# Mutating a minibinder against an ADP-ribosyltransferase

The target was NAD(P)(+)--arginine ADP-ribosyltransferase from Neognathae.

Target sequence: MEHLTLGWVLLLGTWTGASAASIKNSQVKEVVMDMAPNSFDDQYHGCVDLMEAELLELNRTEFNNYTPDWRRAAAEWQSRWGHAAHPPALPWDQATAVLAYMMQGNLYHQFNSATLTAGRSRQHYLSSYHYKTLHFLLIRALQTLRRSQLQRCFQVYRGVRGTRYTAQQGQLVRFGHFTSSSLQKNLPSVYGPDTFFSVETCYGAPVLHFTTFPAENKVLIPPFEHFRVTNITRNKGITYIQLRSQGNSSTYNCEFVKEKRCKEPPCAASAQVSTQHTVSTGRSGPTEAPHLWV

Starting binder sequence: NEEIRRLLQQGIAVAAREVAEWRASGGGRRSRAARERARRDSYAFRQIYDDVSKAGDYELADLAQELLNLLAELMQ

Predicted starting complex, target first:
Amino acid sequence: MEHLTLGWVLLLGTWTGASAASIKNSQVKEVVMDMAPNSFDDQYHGCVDLMEAELLELNRTEFNNYTPDWRRAAAEWQSRWGHAAHPPALPWDQATAVLAYMMQGNLYHQFNSATLTAGRSRQHYLSSYHYKTLHFLLIRALQTLRRSQLQRCFQVYRGVRGTRYTAQQGQLVRFGHFTSSSLQKNLPSVYGPDTFFSVETCYGAPVLHFTTFPAENKVLIPPFEHFRVTNITRNKGITYIQLRSQGNSSTYNCEFVKEKRCKEPPCAASAQVSTQHTVSTGRSGPTEAPHLWV
Amino acid sequence: NEEIRRLLQQGIAVAAREVAEWRASGGGRRSRAARERARRDSYAFRQIYDDVSKAGDYELADLAQELLNLLAELMQ
């Protein structure tokens, strides 16, 4: 009797399961889905280069909001990619942003909550949304990954614990923040006792190598994608919602750059610069933390 | 949280020993029952990983990640 089997370890931890069940029963929120009209939903059409030019200064004011999750993601990359025989599919900053988000720690929850309401007014976005750098990097990561993918739309799944979403069949909705999902529905990370989404996303992208558990086959969905609720049912206390991509929309476009470069309204969106920024995936060496994150 | 740490450390020790024994035997196909036990354990510990990550307990999240990686090897 000198060592425990894994079965014995789990028996010693039975109170963890009971605690999780009690928390679920006492804290399930009810949320009615809508178009997320207060979302910050910028897609940066025509201003990528101008946003990149502002990132160093912008990040200096925001970086404390990302630590420690950003630091943990950066350390993971040095462990994984220091052995790569070929360059990664994303520039280092974009890859690190995706991993930091997909770790689903404190940053994930705070960033999603802030993004859902940051677009309630232009003034609130400009003065009180402190995730402008992360939002931009995640949009850029999606754009980079989607450029090379052969399949435009994916059938994905997401289980939710602690929130019961409701909606009407035929309704048009948006998540209004970035959303983590999986290509496979029978995984531990997809389990959700309160809401289960079955989603066709046509603006999301697989982020397989940019997550904590690559075998979970994660897909990242952007805030601005529209979905039609094609089915909603309830079975044994779980709400099942089927969503189909219906396009996209954004209320905001290049809003930070417009403010930064305009002194007298109305401001033209003349900052649209077609760039061939050759994002060389081999450029993002792991020499240390990127300059954006000092 | 000290109890969760002990659970995770004990789980890592057990799982690491099982992986080492499996590799020493040539890394052949594990029995269906053994793979199913590893999969069930992954369900439990994945929920722990999510909970400690949300709470910002990064030491515990790192332990849970290590255990889940070992369990993934045992599901082969």
């Amino acid at each position: 009797m000198e060592h425990l089997t894994l079965g014995w370890v789990l028996l010693l931890g039975t109170w963890t399961g009971a605690s999780a069940a009690s928390i679920k029963n006492s804290q399930v929120k009810e949320v009615v889905m809508d178009m997320a009209p207060n979302s910050f939903d910028d897609q940066y059409h025509g201003c990528v280069d101008l946003m990149e030019a502002e990132l160093l200064e912008l990040n200096r004011t925001e970086f404390n909001n990302y630590t420690p999750d950003w630091r943990r993601a950066a350390a993971e990359w040095q462990s994984r990619w220091g052995h790569a025989a070929h360059p990664p599919a994303l520039p280092w900053d974009q890859a690190t942003a995706v991993l930091a988000y997909m770790m689903q720690g404190n940053l994930y929850h705070q960033f999603n909550s802030a993004t859902l309401t940051a677009g309630r007014s232009r003034q609130h976005y400009l003065s009180s949304y402190h995730y402008k750098t992360l939002h931009f990097l995640l949009i850029r990561a999606l754009q980079t990954l989607r450029r090379s993918q052969l399949q435009r739309c994916f059938q994905v799944y997401r289980g939710v614990r602690g929130t019961r979403y409701t909606a009407q069949q035929g309704q048009l909705v948006r998540f209004g923040h970035f959303t983590s999902s999986s290509l496979q529905k029978n995984l531990p990370s997809v389990y959700g006792p309160d809401t289960f989404f079955s989603v066709e996303t046509c603006y999301g992208a697989p982020v397989l190598h940019f997550t904590t558990f690559p075998a979970e086959n994660k897909v990242l969905i952007p805030p601005f994608e529209h979905f039609r609720v094609t089915n909603i049912t309830r079975n044994k206390g779980i709400t099942y919602i089927q969503l189909r991509s219906q396009g996209n929309s954004s209320t905001y476009n290049c809003e930070f750059v417009k403010e930064k470069r305009c002194k007298e309204p109305p401001c033209a969106a003349s900052a649209q610069v077609s760039t061939q920024h050759t994002v060389s995936t081999g450029r993002s060496g792991p020499t240390e933390a990127p300059h954006l994150w000092v | 949280n000290e109890e969760i740490r002990r659970l995770l450390q004990q789980g890592i020790a057990v799982a690491a020993r099982e992986v080492a024994e499996w590799r020493a035997s040539g890394g052949g196909r594990r029995s269906r029952a053994a793979r199913e036990r590893a999969r069930r354990d992954s369900y439990a510990f994945r929920q722990i990983y999510d909970d400690v990550s949300k709470a910002g307990d990064y030491e515990l999240a790192d332990l849970a990640q290590e255990l889940l990686n070992l369990l993934a090897e045992l599901m082969q």

All structures and binding outcomes here were predicted, with no affinity measurements behind them.

## Mutant 1

The binder's aspartate 41 went to tryptophan and tyrosine 58 to lysine. Asp41 had no steady partner, while Tyr58 lay against target Pro68, Asp69 and Arg72 and hydrogen-bonded to Asp69. Computed binding went down sharply, and the starting design remained the parent sequence. No reliable complex emerged. Losing the tyrosine's ring and hydroxyl was a plausible cause, though the bulky tryptophan may have contributed.

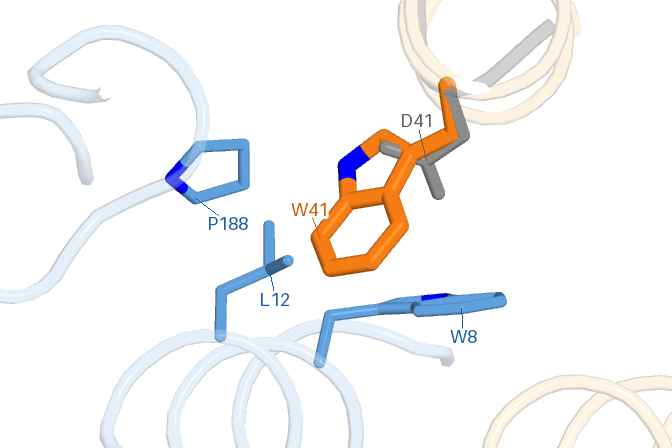
Aspartate 41 to tryptophan, with the old side chain gray, the new one orange, and target Trp8, Leu12 and Pro188 blue. Each close-up shows one of several predicted models, with close polar atoms joined by dashes; the text counts only contacts that most of the models share.

## Mutant 2

Glutamine 10 was changed to glutamate and glutamine 65 to lysine. Gln10 made no lasting contact; Gln65, on helix 3, rested on target Thr212 and Phe213. The mutant came out ahead in the prediction and became the parent sequence. Lys65 kept that packing and formed a salt bridge with target Glu76, despite the like-charged Arg80 nearby. Since Glu10 found no partner, the bridge was the likelier explanation.

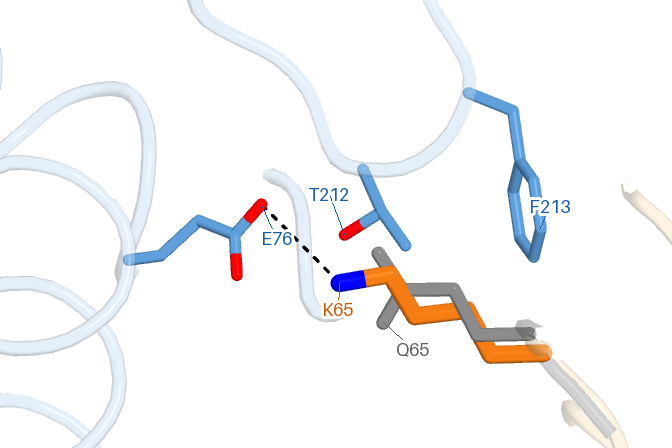
Glutamine 65 to lysine, with target Glu76, Thr212 and Phe213.

## Mutant 3

The mutations were glycine 11 to tyrosine and lysine 65 to tyrosine. Gly11 only grazed target Trp8, whereas Lys65 engaged Glu76, Thr212 and Phe213. The pair was computed to be strongly unfavorable and was dropped. The binder could not be placed confidently. Besides the lost charge pair, a large ring in place of glycine may have crowded helix 1.

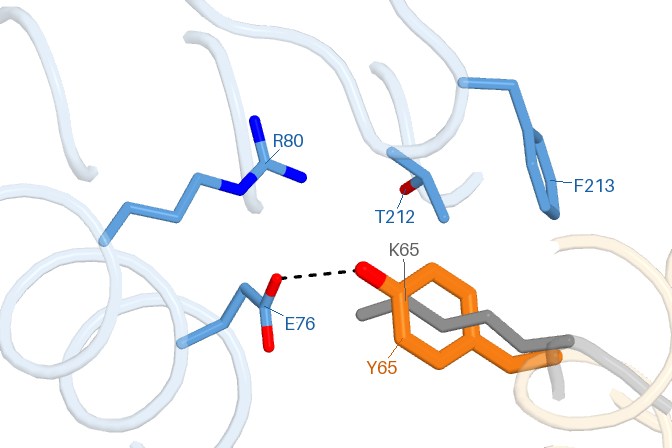
Lysine 65 to tyrosine, with target Glu76, Arg80, Thr212 and Phe213.

## Mutant 4

On helix 2, isoleucine 48 went to glutamate and aspartate 50 to proline. Ile48 sat against target Trp15, and Asp50 brushed Gln104 and Arg161. This mutant came out far behind in the prediction and was discarded. Its docking was uncertain. Proline may have disrupted the helix, and glutamate may have put a charge in nonpolar surroundings.

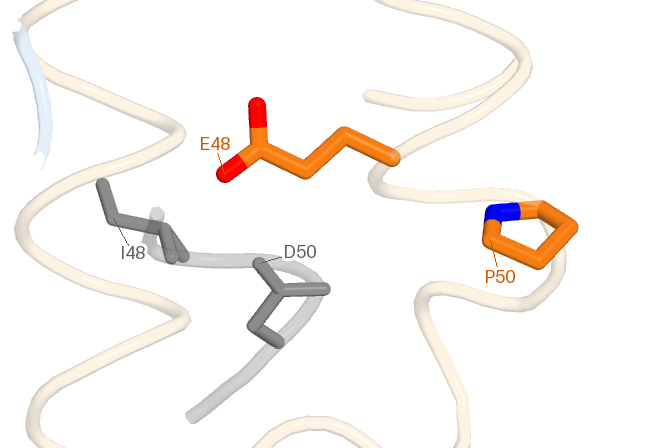
Isoleucine 48 to glutamate and aspartate 50 to proline, with the two binders superimposed.

## Mutant 5

Glutamate 3 was mutated to proline and glutamate 18 to phenylalanine, both helix 1 sites without steady target contacts. Computed binding stayed about level, so the parent sequence was retained. Pro3 found no partner, but Phe18 met target Leu4 and Trp8. The binder shifted, its Arg37 reaching Trp8 as its Ile4 left Trp15, so gains and losses may have cancelled.

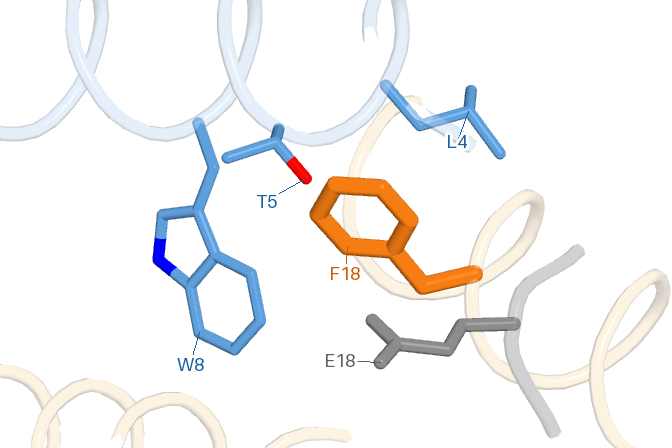
Glutamate 18 to phenylalanine, with target Leu4, Thr5 and Trp8.

## Mutant 6

Tyrosine 43 went to phenylalanine and arginine 46 to asparagine. Tyr43 touched target Leu187, Pro188 and Tyr191. Arg46 lay along target Pro188, Ser189 and Phe213 and formed a salt bridge with Glu216, close to Lys218. The modelled interface deteriorated severely, and neither mutation was kept. No dependable arrangement was found. Short, neutral asparagine probably could not replace arginine at Glu216, although the lost Tyr43 hydroxyl could also have mattered.

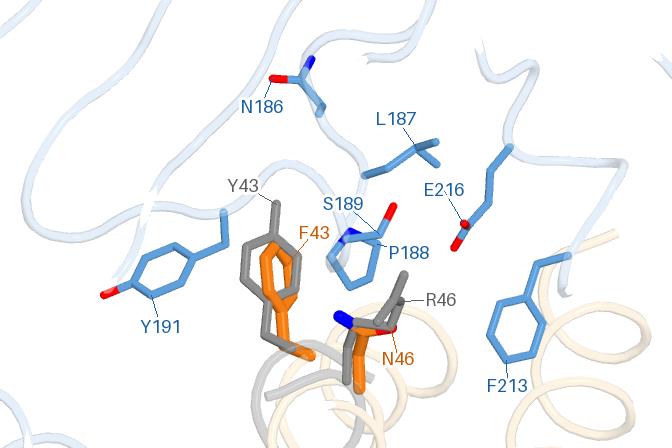
Arginine 46 to asparagine and tyrosine 43 to phenylalanine, with target Pro188, Tyr191, Phe213 and Glu216.

## Mutant 7

This mutant combined serine 42 to tyrosine with glutamine 47 to glutamate. The old residues lightly touched target Pro188 and Arg161, respectively. The prediction was essentially a tie, and the parent sequence stood. Tyr42 hydrogen-bonded to target Glu216, and Glu47 leaned on Arg161. Binder Tyr43 traded Leu187 and Tyr191 for Asn186, while Arg46 moved its packing from Pro188 to Glu216, suggesting a rearrangement without net gain.

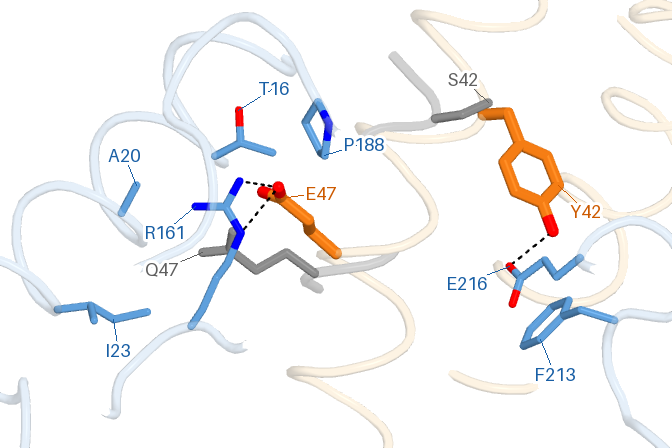
Glutamine 47 to glutamate and serine 42 to tyrosine, with target Arg161, Pro188, Phe213 and Glu216.

## Mutant 8

Arginine 39 was changed to phenylalanine and serine 53 to alanine. Arg39 scarcely reached target Asn186, and Ser53 skimmed Met103 through Asn106. Computed binding went up, and both mutations entered the parent sequence.

Phe39 covered target Asn186, Leu187 and Pro188, and Ala53 made a backbone-to-backbone hydrogen bond with Asn106. Binder Arg46 gained a hydrogen bond to Gln104 and left Pro188, which binder Met75 now touched. Binder Tyr43 lost Leu187, and Lys65 was no longer near target Arg80. The ring's fit on a partly nonpolar patch and the new hydrogen bonds could each have contributed.

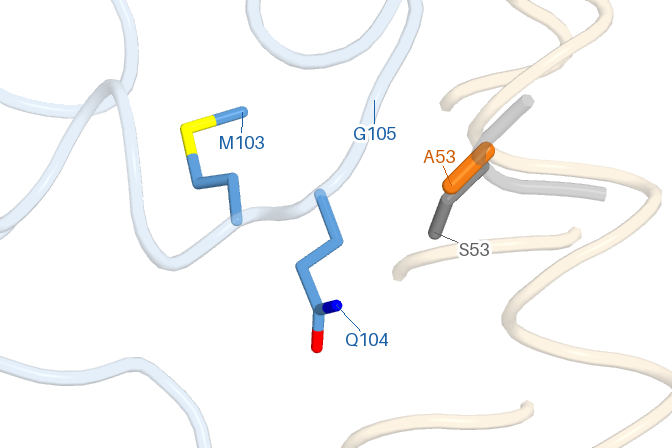
Serine 53 to alanine, with target Met103, Gln104 and Gly105.

## Mutant 9

Lysine 65 went to leucine and leucine 68 to phenylalanine. Both old residues contacted target Phe213, and Lys65 also met Thr212 and Glu76. In the prediction the mutant came out behind, and it was set aside. The new residues preserved the packing, but the Glu76 salt bridge vanished. The binder shifted, bringing its Tyr58 to Met103 and its Leu67 to Trp8, while Arg46 lost its bond to target Gln104. Extra packing apparently did not repay the polar losses.

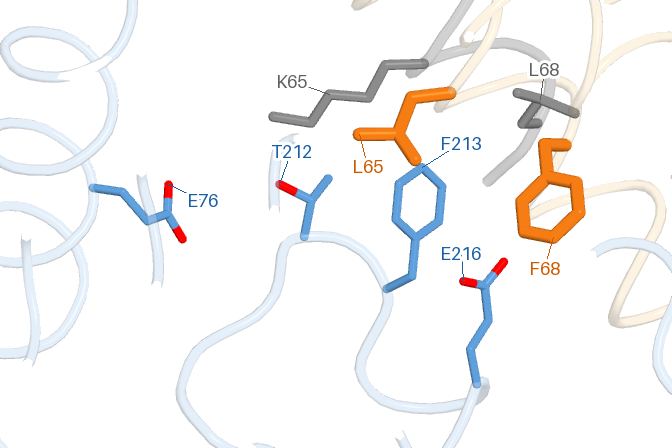
Lysine 65 to leucine and leucine 68 to phenylalanine, with target Glu76, Thr212, Phe213 and Glu216.

## Mutant 10

Arginine 46 to asparagine was paired with tyrosine 49 to arginine. Arg46 linked target Gln104 and Glu216; Tyr49 hydrogen-bonded to the target's Met103 backbone and nestled against Met103 and Phe213. Together the mutations were expected to hurt greatly and were not adopted. The model gave no trustworthy placement, perhaps because two neighboring anchors on helix 2 disappeared at once.

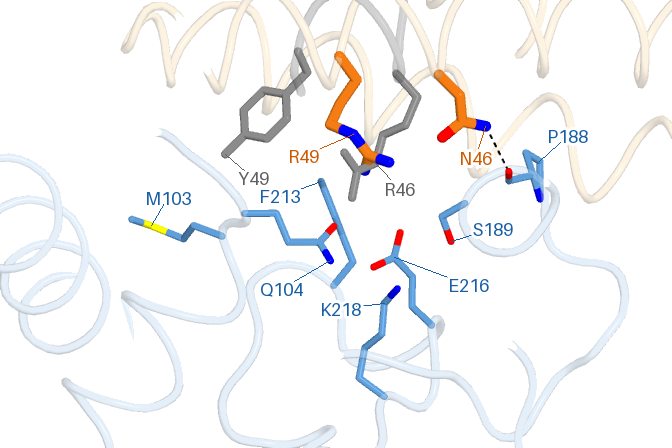
Arginine 46 to asparagine and tyrosine 49 to arginine, with target Met103, Gln104, Phe213 and Glu216.

## Mutant 11

Serine 25 was mutated to arginine and aspartate 41 to asparagine. Neither old residue consistently touched the target. The modelled interface improved, making this the parent sequence. The binder shifted, and Asn41 settled against target Leu10 and Leu11, while Arg25 stayed unengaged. A neutral amide probably suited those leucines better than a charged carboxylate, though neither mutation was tested alone.

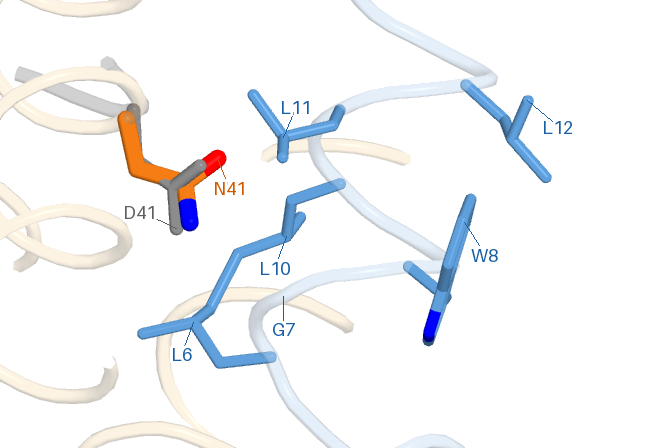
Aspartate 41 to asparagine, with target Trp8, Leu10 and Leu11.

## Mutant 12

Alanine 15 went to methionine and tyrosine 49 to threonine. Ala15 had no regular partner, while Tyr49 spanned the target's Met103 backbone and Phe213. Computed binding went down steeply, leaving the parent sequence in place. New contacts could not be assigned reliably. Threonine was probably too short to reach both partners, although methionine might also have disturbed the binder's fold.

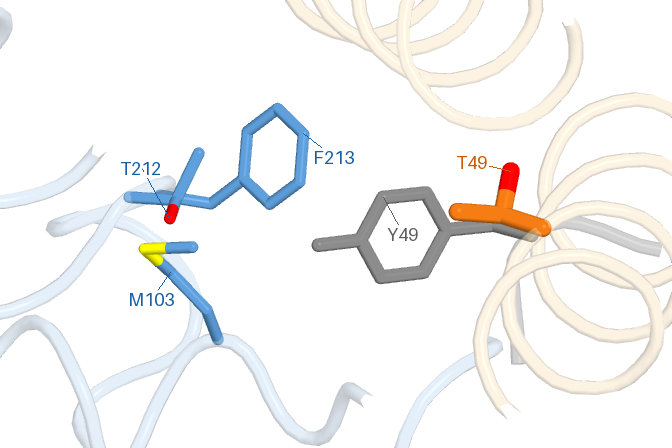
Tyrosine 49 to threonine, with target Met103, Thr212 and Phe213.

## Mutant 13

The mutations were tyrosine 49 to phenylalanine and asparagine 69 to leucine. Tyr49 bonded to target Met103 and rested on Phe213, which Asn69 only grazed. The combination was computed to be highly unfavorable and was rejected. No convincing complex formed in the model. Phenylalanine kept the ring but lacked the hydroxyl, suggesting that the hydrogen bond mattered, though Leu69 could have shared the blame.

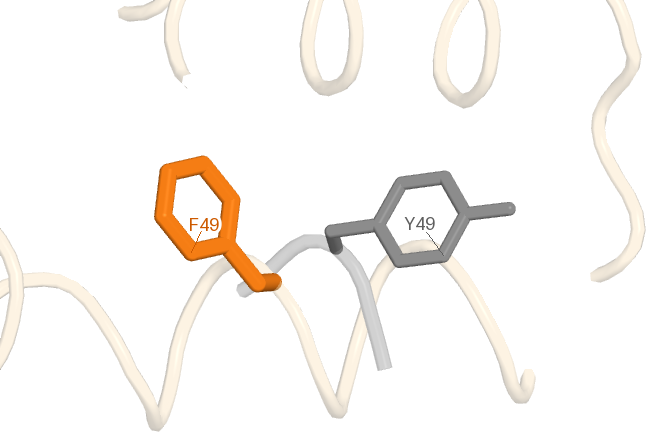
Tyrosine 49 to phenylalanine, with the two binders superimposed.

## Mutant 14

Arginine 46 was changed to histidine and tyrosine 49 to lysine. Arg46 engaged target Gln104, Ser189, Phe213 and Glu216, and Tyr49 met Met103 and Phe213. The prediction put the mutant far behind, so it was not carried forward. Its position on the target was unresolved. Histidine likely lacked arginine's reach and steady charge, and lysine offered neither ring nor hydroxyl.

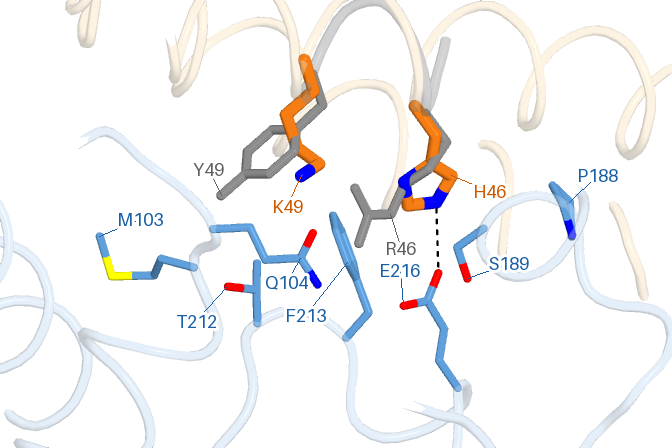
Arginine 46 to histidine and tyrosine 49 to lysine, with target Met103, Gln104, Phe213 and Glu216.

## The final design and what the predictions favored

Mutant 11 was the best overall, with a confidently modelled interface and computed binding far above the start. It carried glutamine 10 to glutamate, serine 25 to arginine, arginine 39 to phenylalanine, aspartate 41 to asparagine, serine 53 to alanine and glutamine 65 to lysine.

Final binder sequence: NEEIRRLLQEGIAVAAREVAEWRARGGGRRSRAARERAFRNSYAFRQIYDDVAKAGDYELADLAKELLNLLAELMQ

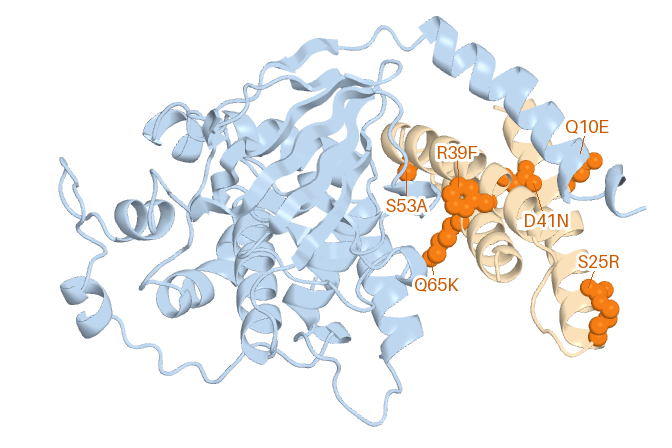
The final complex, with the target pale blue, the binder pale orange, and side chains that differ from the start as orange spheres.

The predictions favored an interface carried by binder helices 2 and 3, with Arg46, Tyr49, Lys65 and Leu68 gathered around target Phe213. They preferred long, positive side chains at 46 and 65 for target Glu216 and Glu76, and tyrosine at 49 for the Met103 backbone. Further out, the best design kept Tyr58 on target Asp69, and acidic Asp51 and Asp62 opposite target Arg161 and Arg72. Predicted gains also accompanied an aromatic residue at 39 near target Pro188, a neutral amide at 41 beside Leu10 and Leu11, and alanine at 53 against Asn106.

Because mutations always came in pairs, these single-site preferences remained inferences. With that limit, the predictions argued against replacing Arg46, Tyr49 or Tyr58, trading the charge at 65 for nonpolar or aromatic bulk, and placing proline within helix 2.